# Nanobody substitutions against an antibiotic biosynthesis monooxygenase

The binder covers a largely helical surface of an antibiotic biosynthesis monooxygenase from unclassified Syntrophaceae, where hydrophobic side chains lie among charged and polar ones. All structures and binding effects described here are inferred by computation, not observed.

Target sequence, possibly one domain of the protein: MIRVMIERHCQPGKEKQLRDLLLELRSVGMRQHGYITGETLREAENPSVFMVISTWITLEAWKVWQTSRQRLVVEEMIDCLLTETREVRVFVEDSEA

Starting nanobody (VHH): QVKLEESGGGSVQAGGSLRLSCAASGHTSRLSIMGWFRQVPGKEREGVARILTNFDIIWYADSVRDRFTISQDNAKNTVYLQMNSLKLEDTAIYYCTLLIYNLDTDEPDTLVWGQGTQVTVSS

Numbering runs sequentially along each chain, without an antibody scheme. At the start, the binder's CDR1 meets target Glu24 and Met77, CDR2 reaches from Gln17 and Leu21 across to Leu81, and CDR3 covers the area around Val28, Arg31, Arg69 and Val73. Each round alters the baseline, the best design so far.

## Round 1: D104T+D109W

As a result of D104T+D109W, predicted affinity falls sharply. In CDR3, binder Asp104 and Asp109 form salt bridges with target Arg31 and Arg69, respectively. The variant cannot be placed reliably on the target. Losing the negative charges is a plausible cause, though the two substitutions are not separated here.

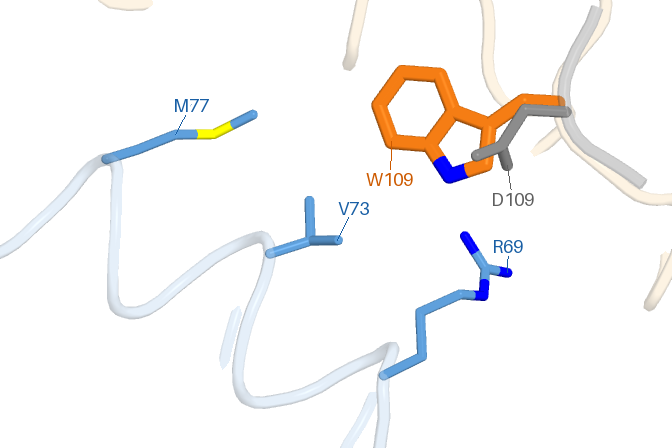
D109W laid onto the earlier pose near target Arg69, Val73 and Met77, with the old side chain gray, the new one orange and target residues blue. Here and below, any dashes link polar atoms that lie close in one sampled model; only those that persist from model to model count as bonds in the text.

## Round 2: D106P

Taken alone, the D106P variant is predicted to bind about as tightly as the baseline. Neither aspartate nor proline at this CDR3 position keeps a hold on the target, so the loop appears to tolerate a stiffer, uncharged residue. The baseline is unchanged.

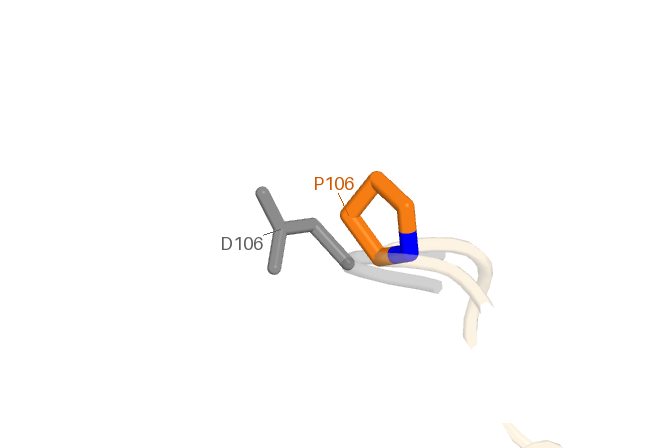
D106P, with no target residue close enough to draw.

## Round 3: L103N

Relative to the baseline, L103N probably binds far worse in the model. Binder Leu103 in CDR3 rests against target Val28 and Gln70, whereas the asparagine variant has no dependable pose. A polar amide is likely a poor replacement for leucine's hydrophobic surface, and Leu103 stays.

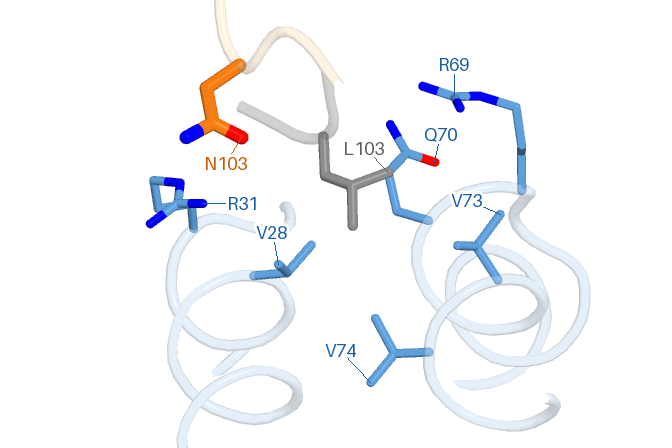
L103N laid onto the earlier pose, near target Val28, Gln70 and Val73.

## Round 4: I33T+L111R

With I33T+L111R, the binder is predicted to grip the target better, and this becomes the baseline. Position 33 in CDR1 and position 111 in CDR3 both turn more polar, but neither consistently touches the target before or after. The contacts do not explain the gain, and neither substitution can be credited alone.

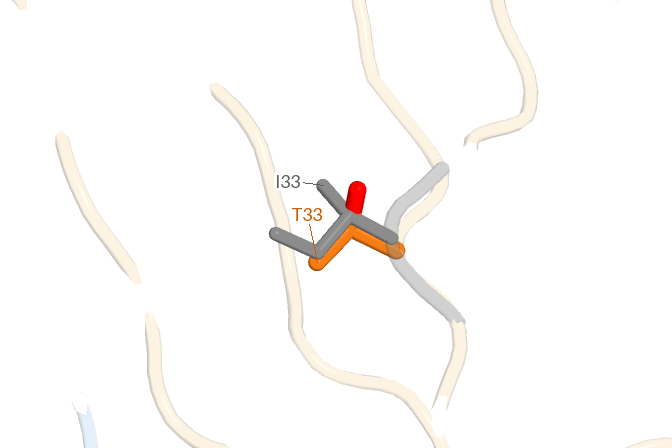
I33T, with no target residue within drawing range.

## Round 5: L52V+T53V

With L52V+T53V in CDR2, the binder is expected to bind more readily, and both are carried forward. Binder Val52 keeps leucine's contact with target Met77, while position 53 stays clear of the target.

Nearby, binder Phe55 now leans against target Gln17, and binder Asp56 gains a backbone hydrogen bond to Gln17 and a salt bridge with target Lys14. Binder Arg30 loses its bridge to target Glu24, and binder Trp59 its contact with target Cys80. The pair may reseat CDR2 in a way that outweighs these losses.

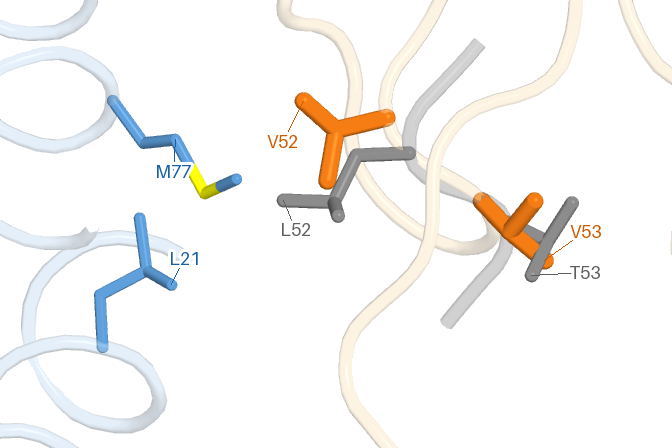
L52V+T53V beside target Leu21 and Met77.

## Round 6: L31Y

As a result of L31Y, computed affinity drops steeply. In CDR1, binder Leu31 lies against target Met77, but tyrosine meets target Glu24 instead. CDR3 gains contacts with target Arg69 and Gln70, while the CDR2 contacts acquired in round 5 disappear. The ring may fit leucine's space poorly and shift the binder.

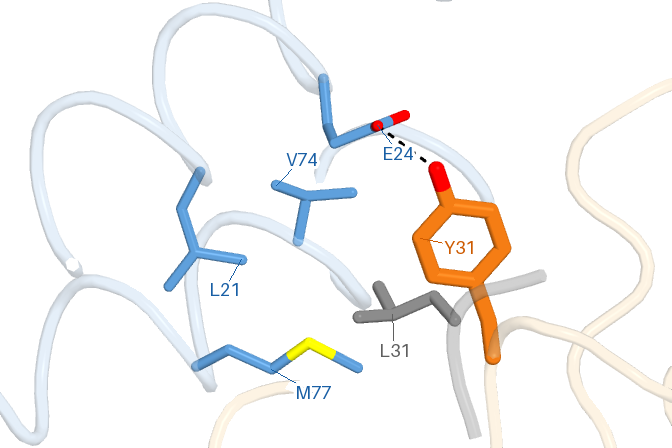
L31Y among target Leu21, Glu24, Val74 and Met77.

## Round 7: D109Y

Taken alone, the D109Y variant is predicted to bind far less tightly than the baseline. Binder Asp109 pairs with target Arg69, and tyrosine finds no lasting partner. Binder Phe55 and Asp56 also let go of target Gln17. Binder Arg30 regains target Glu24 and binder Leu103 reaches target Val74, without making up the loss. This suggests that the charge pair at Arg69 helps anchor the pose.

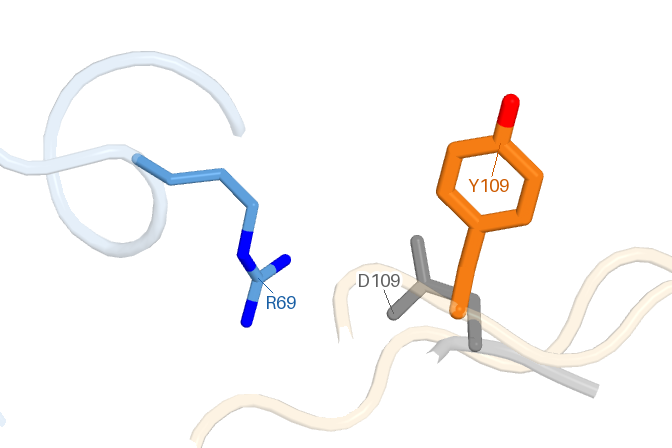
D109Y next to target Arg69.

## Round 8: L31K+F55H

Relative to the baseline, L31K+F55H is expected to bind much worse, and no trustworthy pose emerges. Lysine brings a charge to the binder position facing target Met77. Histidine replaces the larger, less polar CDR2 ring covering target Gln17, Asp20 and Leu21. Either could disrupt hydrophobic packing.

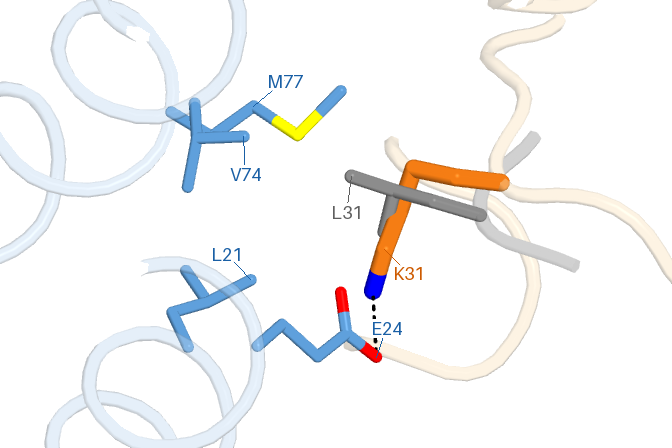
L31K near target Leu21, Glu24, Val74 and Met77.

## Round 9: E107W

With E107W, the modelled binder grips the target about the same. Glutamate and tryptophan at this CDR3 position both only graze target Arg69, so neither charge nor bulk seems to matter much here. The baseline keeps Glu107.

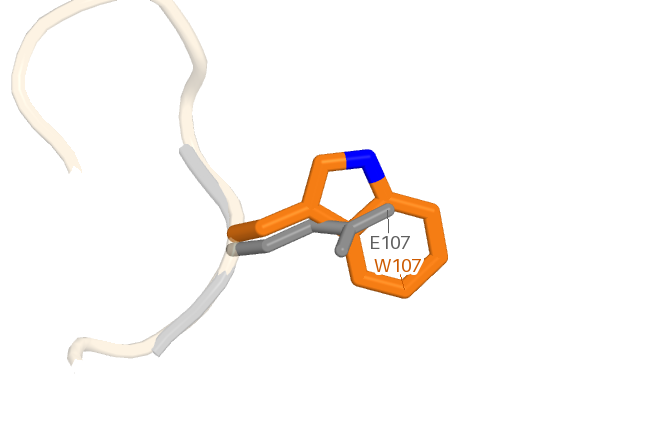
E107W, with no target residue near enough to show.

## Round 10: N102S

Carrying N102S, the binder is predicted to bind as before, and the baseline stands. Both asparagine and serine at this CDR3 position form a backbone hydrogen bond with target Arg69, which likely makes the side chain secondary.

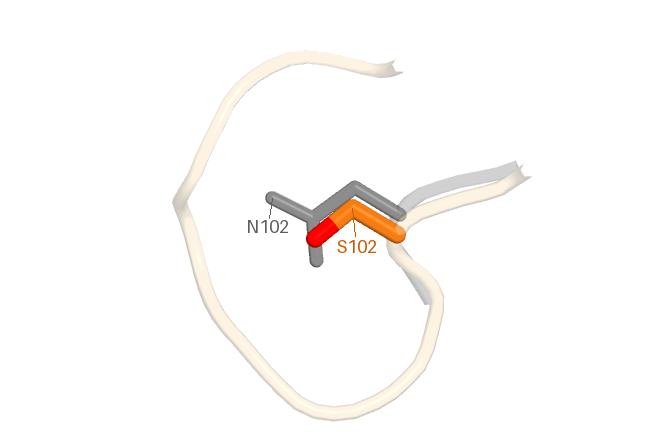
N102S, with no target residue in drawing range.

## Round 11: N54G

As a result of N54G, predicted affinity increases, and the substitution joins the baseline. Neither residue at this CDR2 position engages the target consistently, so the contacts offer no explanation. Glycine allows backbone angles that other residues resist and might ease the loop beside binder Phe55.

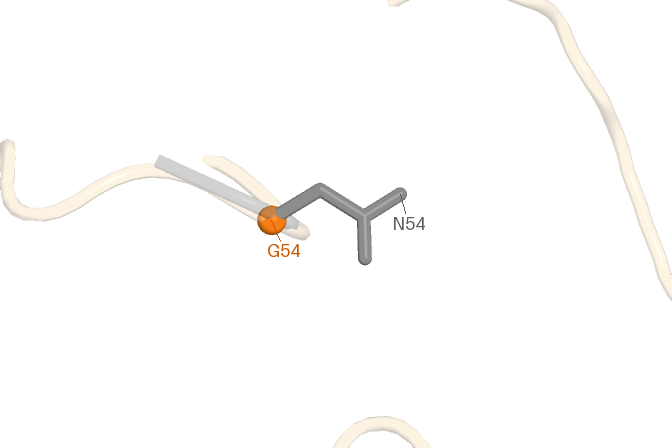
N54G, with no target residue close enough to appear.

## Round 12: F55S+D109W

The F55S+D109W variant is predicted to bind far less tightly than the baseline, and its placement is uncertain. Serine removes the binder's ring from target Gln17, Asp20 and Leu21, while tryptophan removes the charge facing target Arg69. Losing Asp109 is already costly in round 7, so serine's share is unknown.

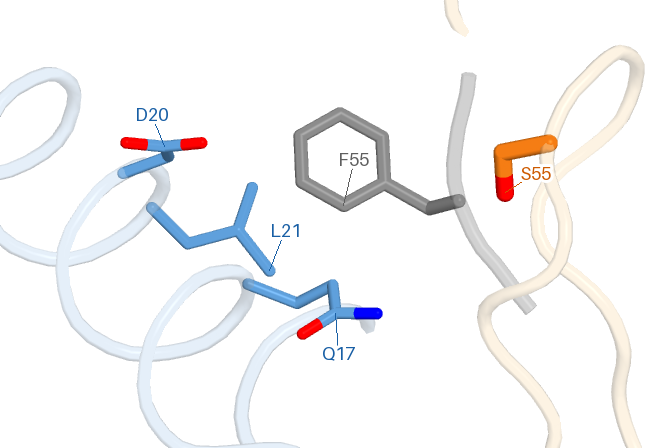
F55S facing target Gln17, Asp20 and Leu21.

## Round 13: L31T+T33M

Relative to the baseline, L31T+T33M probably binds much worse by computation. Binder Thr31 still reaches target Met77, but Met33 lacks even the glancing contact that Thr33 now makes there. The baseline's salt bridge between binder Arg50 and target Glu76 also goes. Thinner hydrophobic cover on Met77 may contribute, though either CDR1 substitution could be responsible.

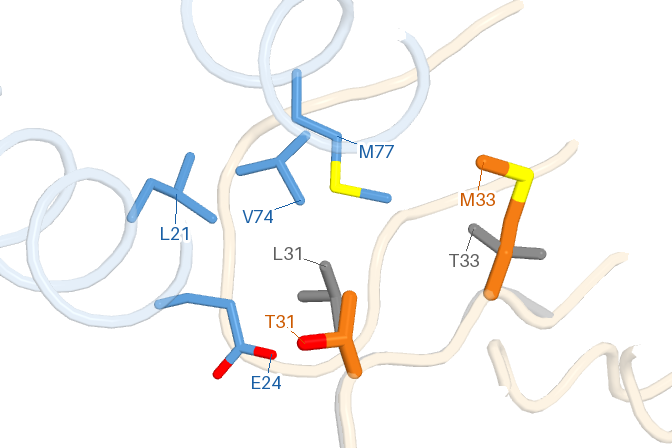
L31T+T33M near target Leu21, Glu24, Val74 and Met77.

## Round 14: I57V+L103F

With I57V+L103F, the binder is predicted to grip the target worse. In CDR2, binder Val57 retains isoleucine's contacts with target Met77, Cys80 and Leu81. In CDR3, binder Phe103 adds target Val73 and Val74 to Val28 and Gln70. Touching more residues need not mean fitting better: the ring may crowd its site, or the shorter valine may sit more loosely.

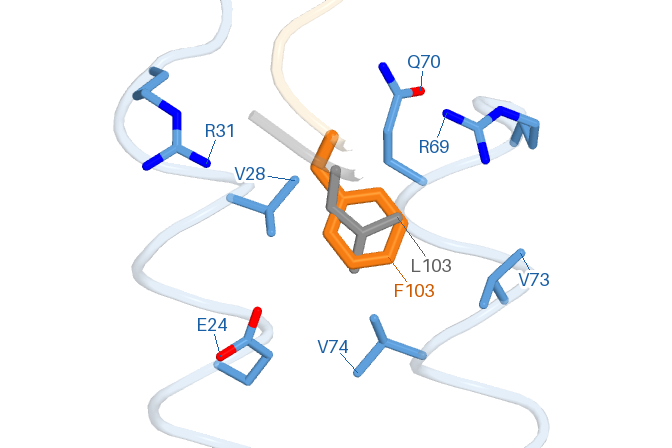
L103F among target Val28, Gln70, Val73 and Val74.

## Round 15: W59Y+Y101F

Carrying W59Y+Y101F, the binder is expected to bind as readily as before, and neither is adopted. Binder Trp59 in CDR2 now touches target Glu76 and Cys80, and tyrosine keeps only Cys80. Binder Phe101 in CDR3 covers target Val73 and Met77 as tyrosine does, suggesting that the ring matters more than its hydroxyl.

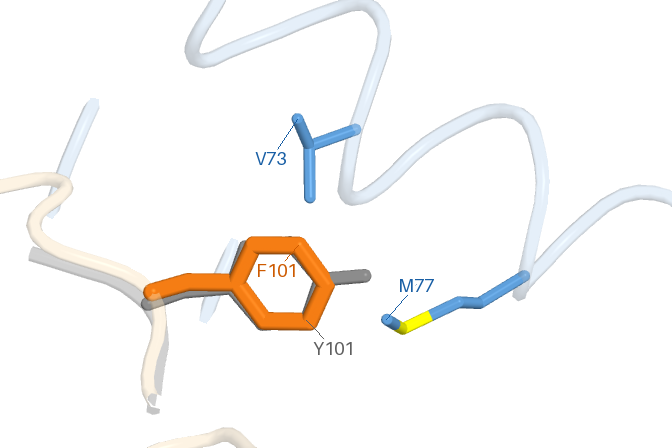
Y101F against target Val73 and Met77.

## Round 16: T33K+F55E

As a result of T33K+F55E, modelled affinity decreases greatly, with no reliable pose. Binder Lys33 puts a charge where threonine brushes target Met77. Binder Glu55 replaces the ring over target Gln17, Asp20 and Leu21 with an acid that Asp20 could repel. Their effects cannot be told apart.

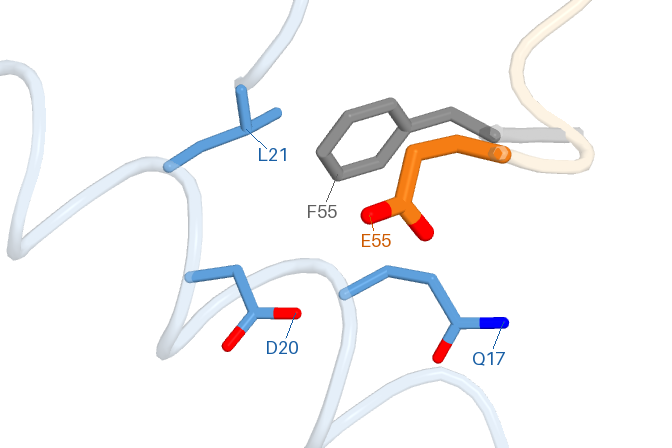
F55E beside target Gln17, Asp20 and Leu21.

## Round 17: L103I

Taken alone, the L103I variant is predicted to bind less tightly than the baseline. Binder Ile103 keeps target Val28 and Gln70 and adds Val73. Isoleucine matches leucine in size but branches closer to the backbone, so the site appears sensitive to shape as well as hydrophobicity.

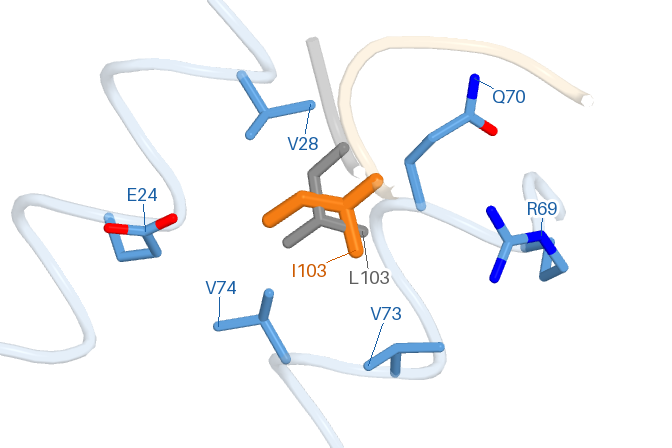
L103I near target Val28, Gln70 and Val73.

## Round 18: N102Y

Relative to the baseline, N102Y probably binds the same in the model, and it is not kept. The backbone hydrogen bond to target Arg69 survives, as it does with serine. Binder Asp104 loses its salt bridge with target Arg31 at no evident cost, hinting that this bridge matters less than the one from binder Asp109.

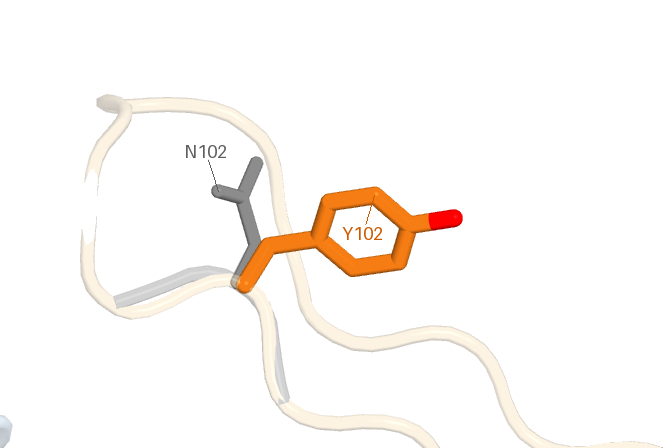
N102Y, with no target residue close enough to include.

## Round 19: L103A

With L103A, the binder's predicted grip is far worse. Binder Ala103 touches target Val28 and Arg31 but loses Gln70. A methyl group likely leaves much of leucine's space empty, and the baseline retains Leu103.

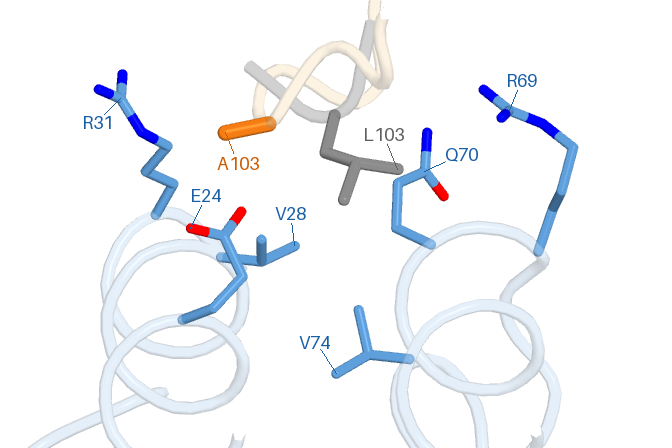
L103A among target Val28, Arg31 and Gln70.

## The resulting design

The best design is the round 11 baseline, carrying I33T+L52V+T53V+N54G+L111R. It is predicted to bind far better than the starting nanobody, with a confidently modelled interface.

Final sequence: QVKLEESGGGSVQAGGSLRLSCAASGHTSRLSTMGWFRQVPGKEREGVARIVVGFDIIWYADSVRDRFTISQDNAKNTVYLQMNSLKLEDTAIYYCTLLIYNLDTDEPDTRVWGQGTQVTVSS

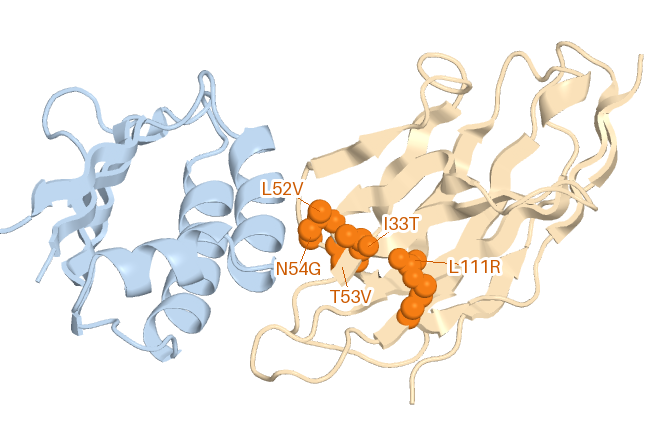
The whole final complex, with the target pale blue, the binder pale orange and side chains that differ from the start as orange spheres.

## What this target wants from a binder

The predictions favor hydrophobic cover around target Met77, supplied by binder Leu31, Val52, Ile57 and an aromatic ring at 101. Binder Leu103 suits target Val28 and Gln70 better than the smaller, polar or differently branched residues tried alone. They also favor keeping binder Phe55 over target Gln17, Asp20 and Leu21, although its unsuccessful replacements all come with a second substitution.

Among polar contacts, the clearest predicted preference is for the acid at binder position 109, opposite target Arg69. Binder Arg50 and Asp104 add salt bridges to target Glu76 and Arg31, and binder Asp56 makes a backbone hydrogen bond with target Gln17. Binder positions 102, 106 and 107 tolerate the replacements tried, and position 59 appears to accept tyrosine.

The predictions argue against tyrosine at 31, an aromatic in place of Asp109, and replacing Leu103 merely to reach more target residues. The modelled gains come with Val52, Val53 and Gly54 in CDR2 and the Thr33 and Arg111 pair, mostly at positions with little direct target contact.